# Minibinder swaps against a Xanthocytophaga TerB family protein

The target is a TerB family tellurite resistance protein from Xanthocytophaga, possibly a single domain of it.

Target sequence: MATKQTWKTFYQRLAYLYYAIAKADEKIVPEEIARVREIVRKEWVSLETTEDEFGSDAAFQIEIAFDWLVEQKPSAEKALEKFEHFVEEHPDFLTRKLKQRILDTSTSIADSFHGTNKLEERLLERLGTALGK

Starting binder sequence: QLFGESFDEREKRFFKTIEQFQEEVAERLKKGEEVVIEDFRDKYSDEELKFFEMIKEHFFEKNQ

Modelled complex:
């Protein structure tokens, strides 16, 4: 079904999604970074085994890409578009359970910032559309 | 139109660079060698080395 390369790209694009949520307020603070790492370690480690070359591939791929995005500072819009493009290019990759996990983790990240603001609400609505259509 | 490298070009180069560095680190760790990022100065740009220093714990965390 999915190749090792497709899983790697998926994990990288998850970092774009989480970055877009954190960037919605134009600042990314240490609490947001810590929450993304917590979600990564809890929800994505061991979901797909790709340990032949990298060891713990999900955590590595997501966290490295996220840290790079924090340094590069693209817009939240640009980052979200990159995730949406992956979903469009891989229509059969995201199962119902995987989509629900993405929605749940994205909501959890947004809630951890002391109340979801309207920009994050719009982003989560756009994410739901991209995943549910 | 752009005077410098586009985000998409930086993205492609970044992921290629990370894969190359991760492979080099993994090979050294498998041999029991110490990884010192400064030793890669001839292979990567100063900006790349600075980023590697910032994230080095990701490369050295236990991947079991």
């Amino acid at each position: 079904m999915a190749t090792k390369q497709t899983w790697k790209t998926f994990y990288q694009r998850l970092a774009y999604l989480y970055y877009a949520i954190a960037k919605a307020d134009e600042k990314i603070v240490p609490e947001e970074i810590a929450r993304v790492r917590e979600i990564v370690r809890k929800e994505w480690v061991s979901l797909e085994t790709t340990e032949d070359e990298f060891g713990s591939d999900a955590a590595f791929q997501i966290e490295i890409a996220f840290d790079w995005l924090v340094e590069q500072k693209p817009s939240a819009e640009k980052a979200l578009e990159k995730f949406e493009h992956f979903v469009e290019e891989h229509p059969d990759f995201l199962t119902r359970k995987l989509k629900q996990r993405i929605l749940d983790t994205s909501t959890s990240i947004a809630d951890s910032f002391h109340g979801t603001n309207k920009l994050e609400e719009r982003l989560l609505e756009r994410l739901g559309t991209a995943l549910g259509k | 139109q752009l005077f410098g490298e586009s985000f998409d070009e930086r993205e492609k180069r970044f992921f290629k660079t990370i894969e190359q560095f991760q492979e080099e680190v993994a090979e050294r760790l498998k041999k029991g060698e110490e990884v010192v990022i400064e030793d890669f100065r001839d292979k990567y740009s100063d900006e790349e080395l600075k980023f590697f220093e910032m994230i080095k714990e990701h490369f050295f965390e236990k991947n079991q």

All structures and binding outcomes described here are computed, not measured.

## F7Y, F15H and E61Q

Predicted binding is greatly reduced by F7Y and F15H in the binder's first helix, together with E61Q in its second. Binder Phe7 nestles among target Tyr16, Trp68, Leu69, Pro74, Lys78 and Lys82, whereas tyrosine keeps only Trp68, Pro74 and Lys78. Binder His15 trades packing against target Tyr16 and Ala65 for a hydrogen bond to Tyr16, and E61Q removes a salt bridge to target Arg41. Any of these could contribute, and the starting design remains the parent sequence.

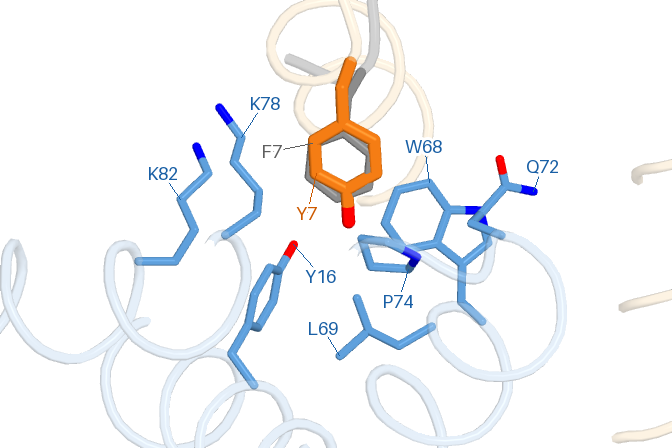
F7Y beside target Tyr16, Trp68 and Pro74, with the old side chain gray, the new one orange and target residues blue. In every panel, a dashed line is a polar contact in that particular model; the discussion ignores those that don't recur across predictions.

## F7E, H58Y and F59M

Combining F7E with the second-helix swaps H58Y and F59M gives a mutant predicted to bind worse. Binder Glu7 makes no lasting contact, plausibly because a carboxylate is a poor substitute for a ring among nonpolar groups. Binder Met59 lets go of target Phe60, while binder Tyr58 rests against that ring and hydrogen-bonds to target Asp57. The binder also shifts on the target, and the swaps are dropped.

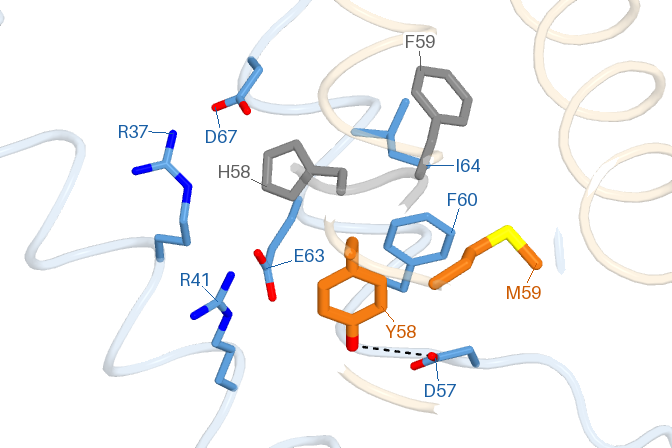
H58Y and F59M near target Asp57, Phe60, Glu63 and Ile64.

## E11M, F14L and F59I

With E11M and F14L in the first helix and F59I in the second, the mutant is expected to be a weaker binder. Binder Glu11 forms salt bridges to target Arg13 and Lys82 and a hydrogen bond to Tyr16, for which methionine offers only nonpolar packing. Binder Leu14 keeps target Trp68 but loses Ile64, and binder Ile59 leaves target Phe60 as the binding position shifts.

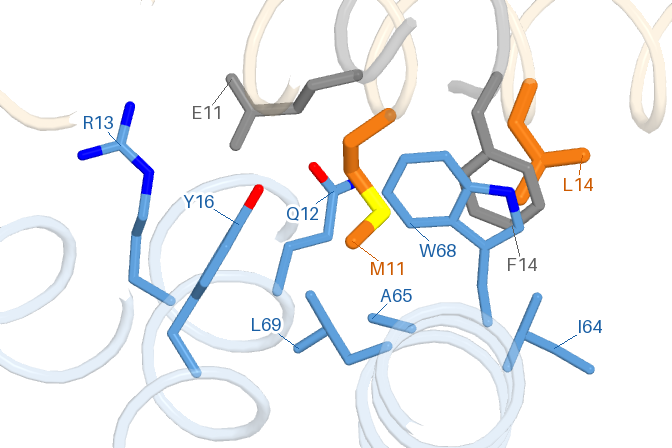
E11M and F14L with target Arg13, Tyr16, Ile64 and Trp68.

## E19I, F51L and H58N

E19I in the first helix, with F51L and H58N in the second, brings a predicted loss. E19I removes a salt bridge to target Lys8, leaving a side chain that only grazes target Gln5. Binder Phe51 lies against target Asp67 and Trp68, but leucine meets Ile64 instead. Binder Asn58 retains target Phe60 without the histidine's contacts to Glu63 and Ile64. The loss cannot be assigned to any one swap.

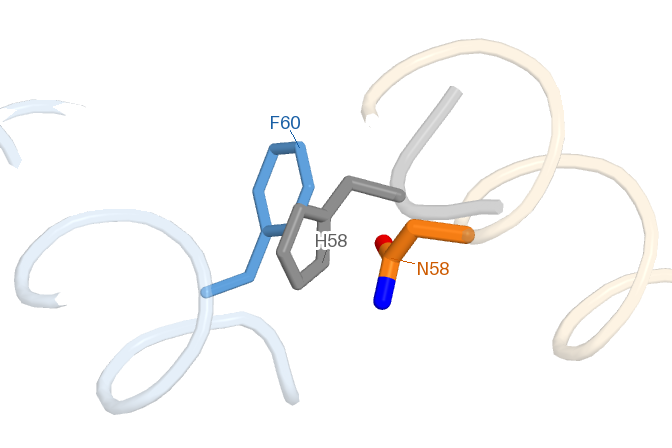
H58N beside target Phe60, with the old binder overlaid on the new pose.

## F7Y, A26P and H58Y

By the model, the mutant carrying F7Y, A26P and H58Y is much less likely to bind. Binder Tyr7 again loses target Tyr16, Leu69 and Lys82, suggesting that its hydroxyl keeps the ring from seating fully. Binder position 26 makes no stable target contact before or after, though proline could distort the first helix. Binder Tyr58 lies against target Asp57 and Phe60, while binder Glu19 loses its salt bridge to target Lys8.

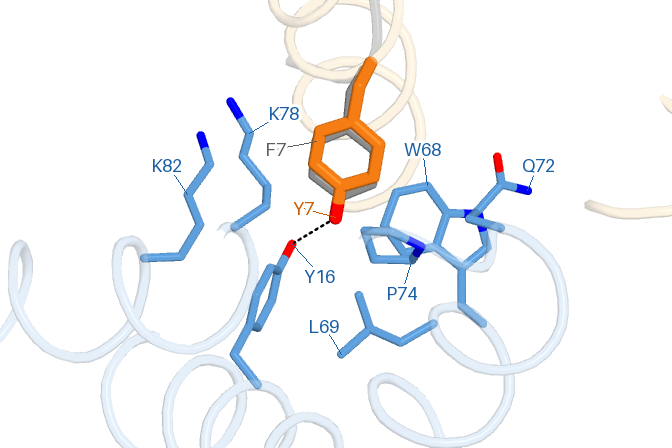
F7Y among target Tyr16, Trp68, Leu69 and Lys82.

## E11M

E11M alone causes a large predicted loss. Binder Met11 still touches target Tyr16 and Trp68, but cannot reproduce the salt bridges to Arg13 and Lys82 or the hydrogen bond to Tyr16. Nearby, binder Asp8 loses its pairing with target Lys78. This basic patch therefore seems to need an acidic partner. The contacts do not settle why the earlier mutant containing E11M suffers less.

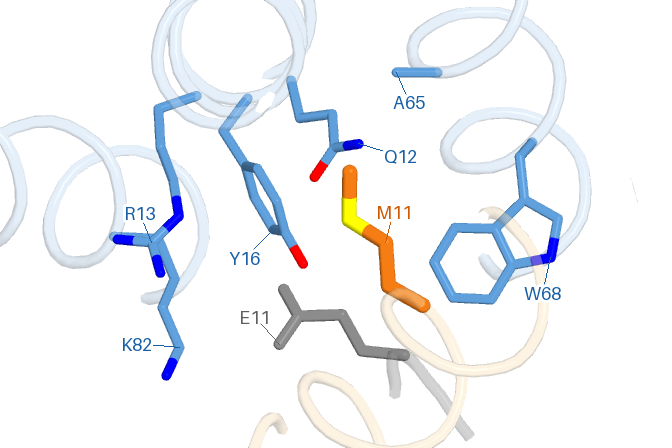
E11M with target Arg13, Tyr16, Trp68 and Lys82.

## E11I and F14M

The first-helix pair E11I and F14M is predicted to bind far worse. The model cannot place this mutant reliably, so its new contacts are unknown. Losing the charge of binder Glu11 is a likely contributor, perhaps compounded by removing the binder's Phe14 ring from target Ile64 and Trp68. The parent sequence is still the starting design.

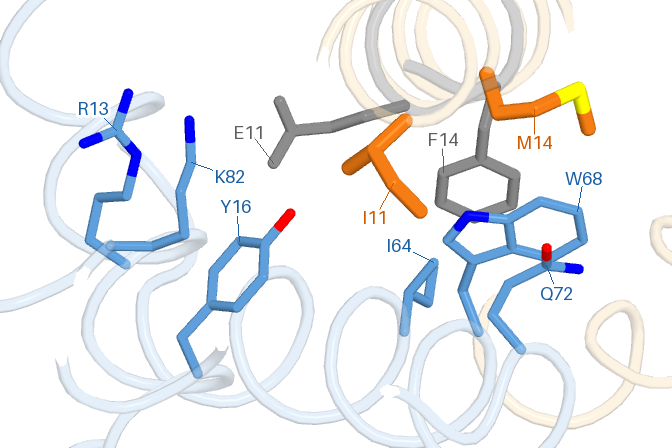
E11I and F14M with target Arg13, Tyr16, Ile64 and Trp68.

## F59Y

Predicted binding is improved by F59Y in the second helix. Binder Phe59 leans on target Phe60, whereas tyrosine hydrogen-bonds to target Asp57. Binder His58 also moves its hydrogen bond from target Glu63 to Asp57, and binder Ile55 picks up target Phe60. The gain plausibly comes from engaging the aspartate while keeping the nearby ring covered. F59Y enters the parent sequence.

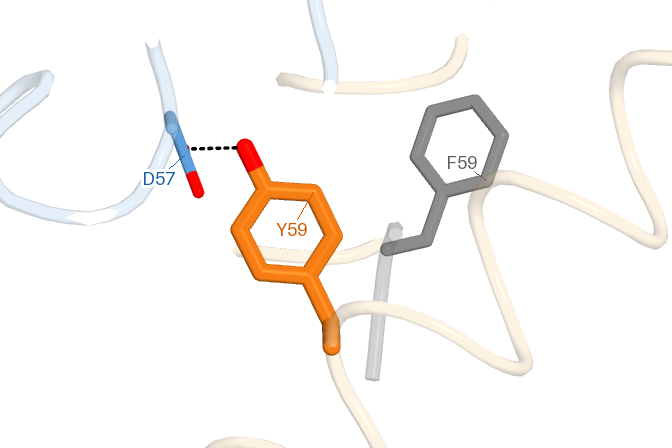
F59Y beside target Asp57, with the old binder overlaid on the new pose.

## Q22M

Q22M, in the first helix, leaves predicted binding essentially unchanged. In the parent sequence, binder Gln22 only brushes target Lys8, Phe60 and Gln61. Methionine settles against Phe60, but extra packing here apparently adds little, and the swap is not kept.

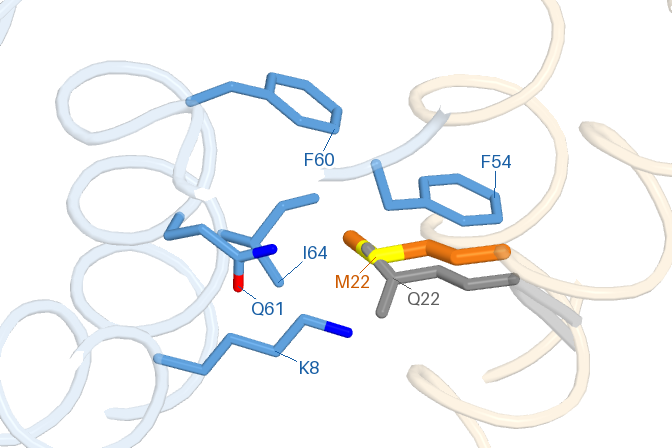
Q22M near target Lys8, Phe60 and Gln61.

## H58V

The H58V mutant is expected to bind more weakly than the parent sequence. Valine still touches target Phe60, but its side chain cannot hydrogen-bond to target Asp57, and binder Tyr59 loses its own bond to that residue. Nonpolar contact alone seems insufficient at binder position 58.

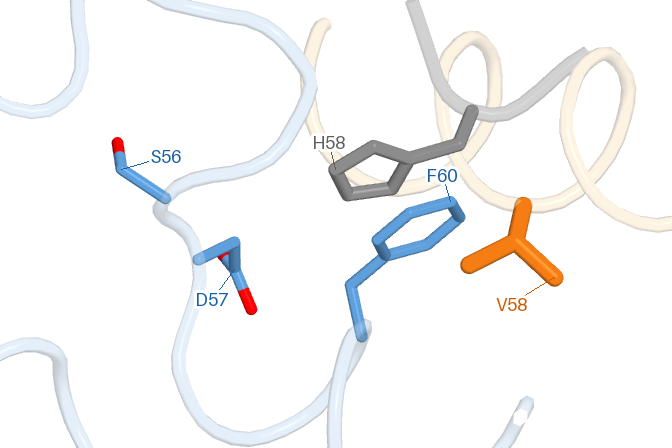
H58V with target Ser56, Asp57 and Phe60.

## M54I and H58R

Together, the second-helix swaps M54I and H58R reduce predicted binding. Binder Met54 sits against target Ile64, which isoleucine scarcely reaches. Binder Arg58 gives up target Asp57 and Phe60 for a glancing contact with Glu63, forming no salt bridge despite the acids nearby. Either swap could account for the loss.

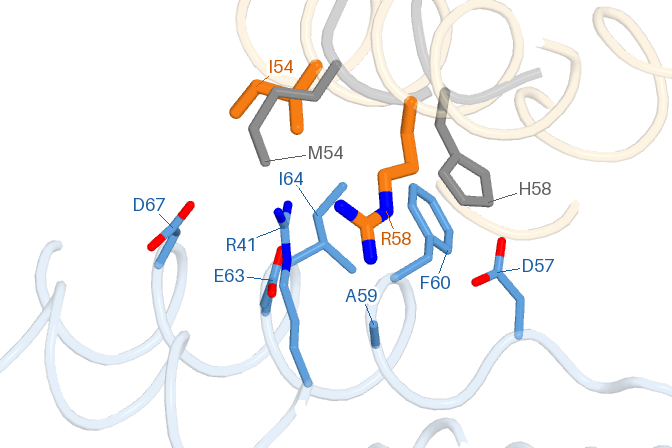
H58R and M54I near target Asp57, Phe60, Glu63 and Ile64.

## F7I, F14N and F15M

A large predicted loss follows F7I, F14N and F15M. In the parent sequence, these first-helix phenylalanines cover the target surface around Tyr16, Ile64 and Trp68. Without them, no dependable arrangement of the complex emerges. The rings probably anchor the helix, although this mutant cannot separate their roles.

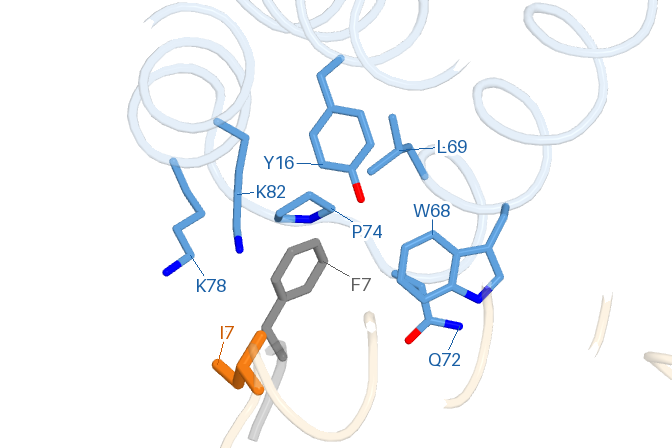
F7I with target Tyr16, Trp68 and Pro74, the mutant overlaid on the earlier design's pose.

## T17A and H58Y

With T17A and H58Y, the mutant is predicted to bind better. Binder position 17, in the first helix, has no persistent target contact in either form. Binder Tyr58, like the histidine, hydrogen-bonds to target Asp57 and lies against Phe60, which binder Met54 now also reaches. The larger ring may fit better, or alanine may stabilize the helix, but the contacts do not decide between these. Both earlier mutants with H58Y also replace binder Phe7, which may explain their losses. T17A and H58Y join F59Y in the parent sequence.

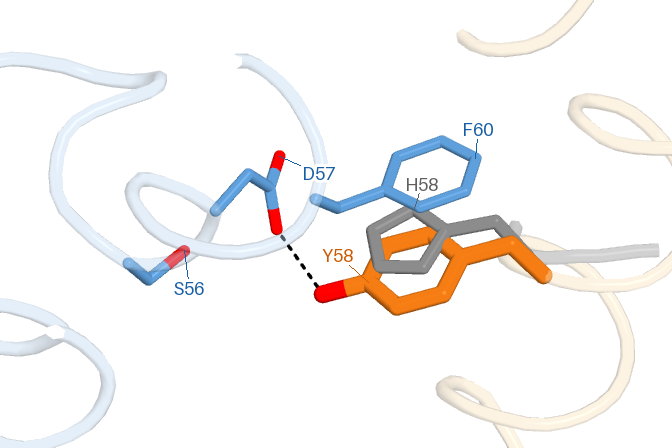
H58Y with target Ser56, Asp57 and Phe60.

## F7I, R10Y and F15M

The first-helix swaps F7I, R10Y and F15M are expected to make a much weaker binder. Binder Ile7 holds none of the phenylalanine's contacts. R10Y exchanges a hydrogen bond to target Gln72 for packing against Trp68, and binder Met15 keeps target Gln12, Ala65 and Trp68 but loses Tyr16. Removing binder Phe7 is a likely cause, consistent with every other mutant that lacks it.

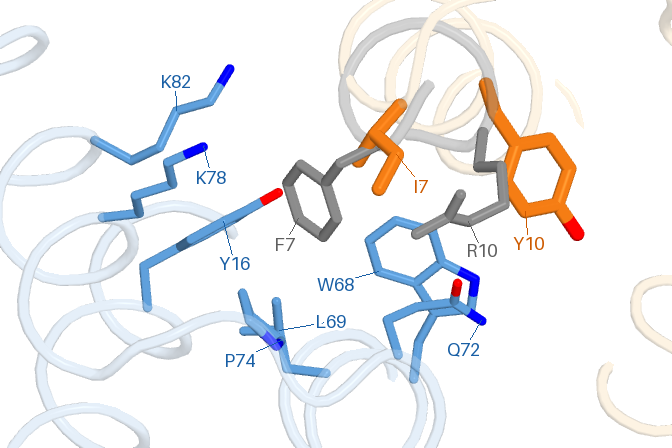
F7I and R10Y among target Tyr16, Trp68, Gln72 and Pro74.

## Y58K

Y58K makes binding less likely, by the model. Lysine stays against target Phe60 but does not pair with Asp57, despite their opposite charges. Binder Tyr59 also loses target Asp57, and binder Lys62 loses a hydrogen bond to target Ser56. Taken with the other swaps here, this suggests that binder position 58 is best served by a ring that can donate a hydrogen bond.

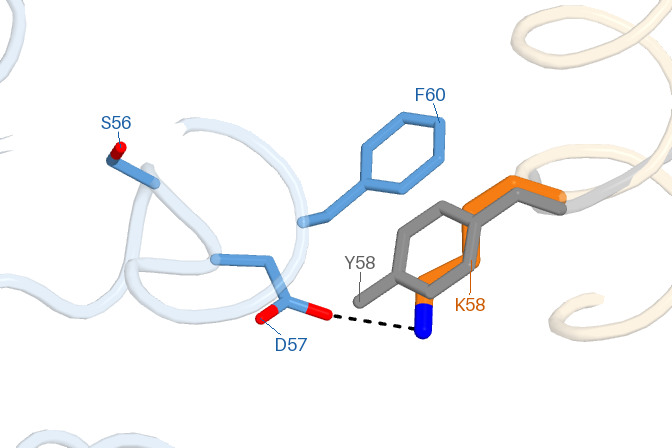
Y58K with target Ser56, Asp57 and Phe60.

## D8E, E48I and M54K

D8E in the first helix, with E48I and M54K in the second, yields a predicted gain. Binder Glu8 keeps the salt bridges to target Lys78 and Lys82, and its longer chain adds packing against Lys82. Binder position 48 has no regular target partner in either form. Binder Lys54 leaves target Ile64, retains Phe60 and forms salt bridges to Glu63 and Asp67, although it also approaches the positive charge of target Arg37.

Elsewhere, binder Glu23 gains a salt bridge to target Lys8, and binder Glu47 no longer sits close to the like charge of target Glu71. Better charge matching is a plausible explanation, but no swap is tested alone. All three are kept.

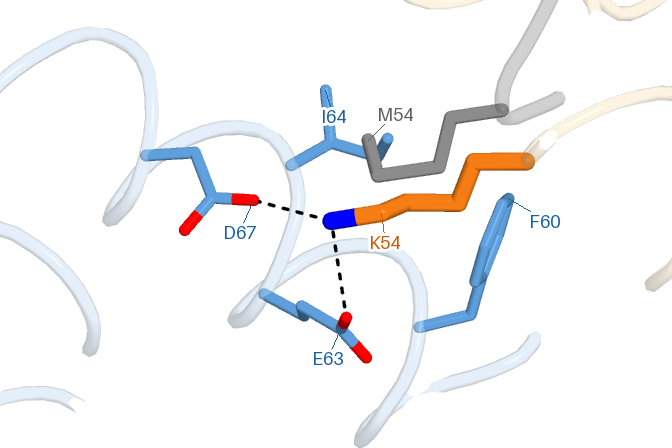
M54K with target Phe60, Glu63, Ile64 and Asp67.

## The design with D8E, T17A, E48I, M54K, H58Y and F59Y

The best design overall carries these six swaps. It is predicted to bind far better than the starting binder, and its interface is modelled with confidence.

Final sequence: QLFGESFEEREKRFFKAIEQFQEEVAERLKKGEEVVIEDFRDKYSDEILKFFEKIKEYYFEKNQ

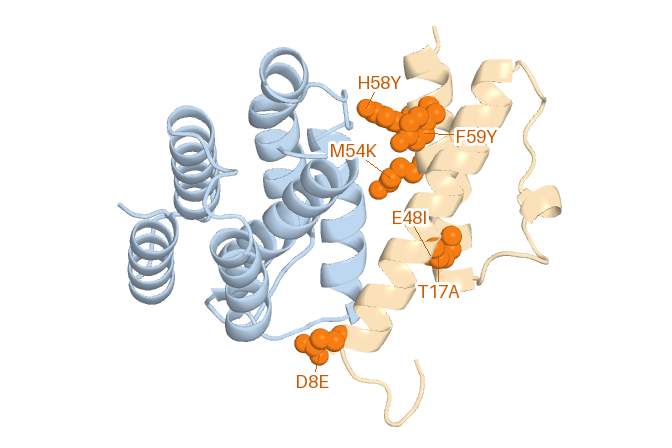
The whole final complex, with the target pale blue, the binder pale orange and side chains that differ from the start as orange spheres.

## What the predictions favor

On the binder's first helix, the predictions favor phenylalanines at positions 7, 14 and 15, covering the target surface around Tyr16, Ile64 and Trp68. Every mutant replacing one of them has reduced predicted binding, though always alongside other swaps. Acidic side chains suit the adjoining basic patch. Binder Glu11, which bonds to target Tyr16 and Lys82, has the most direct support, and an acid at binder position 8 pairs with target Lys78 and Lys82.

On the second helix, the predictions favor hydrogen-bonding rings at binder positions 58 and 59, near target Asp57 and Phe60. Tyr59 gives a predicted gain by itself, although in the final complex it is binder Tyr58 and Lys62 that hold Asp57. Binder Phe51 and Ile55 supply nonpolar packing against target Ile64 and Phe60, respectively, and lysine at binder position 54 appears to suit target Glu63 and Asp67.

The predictions argue against a nonpolar residue at binder position 11, against valine or lysine at 58, and probably against arginine or asparagine there too. Replacing binder Phe7, even with tyrosine, also looks best avoided.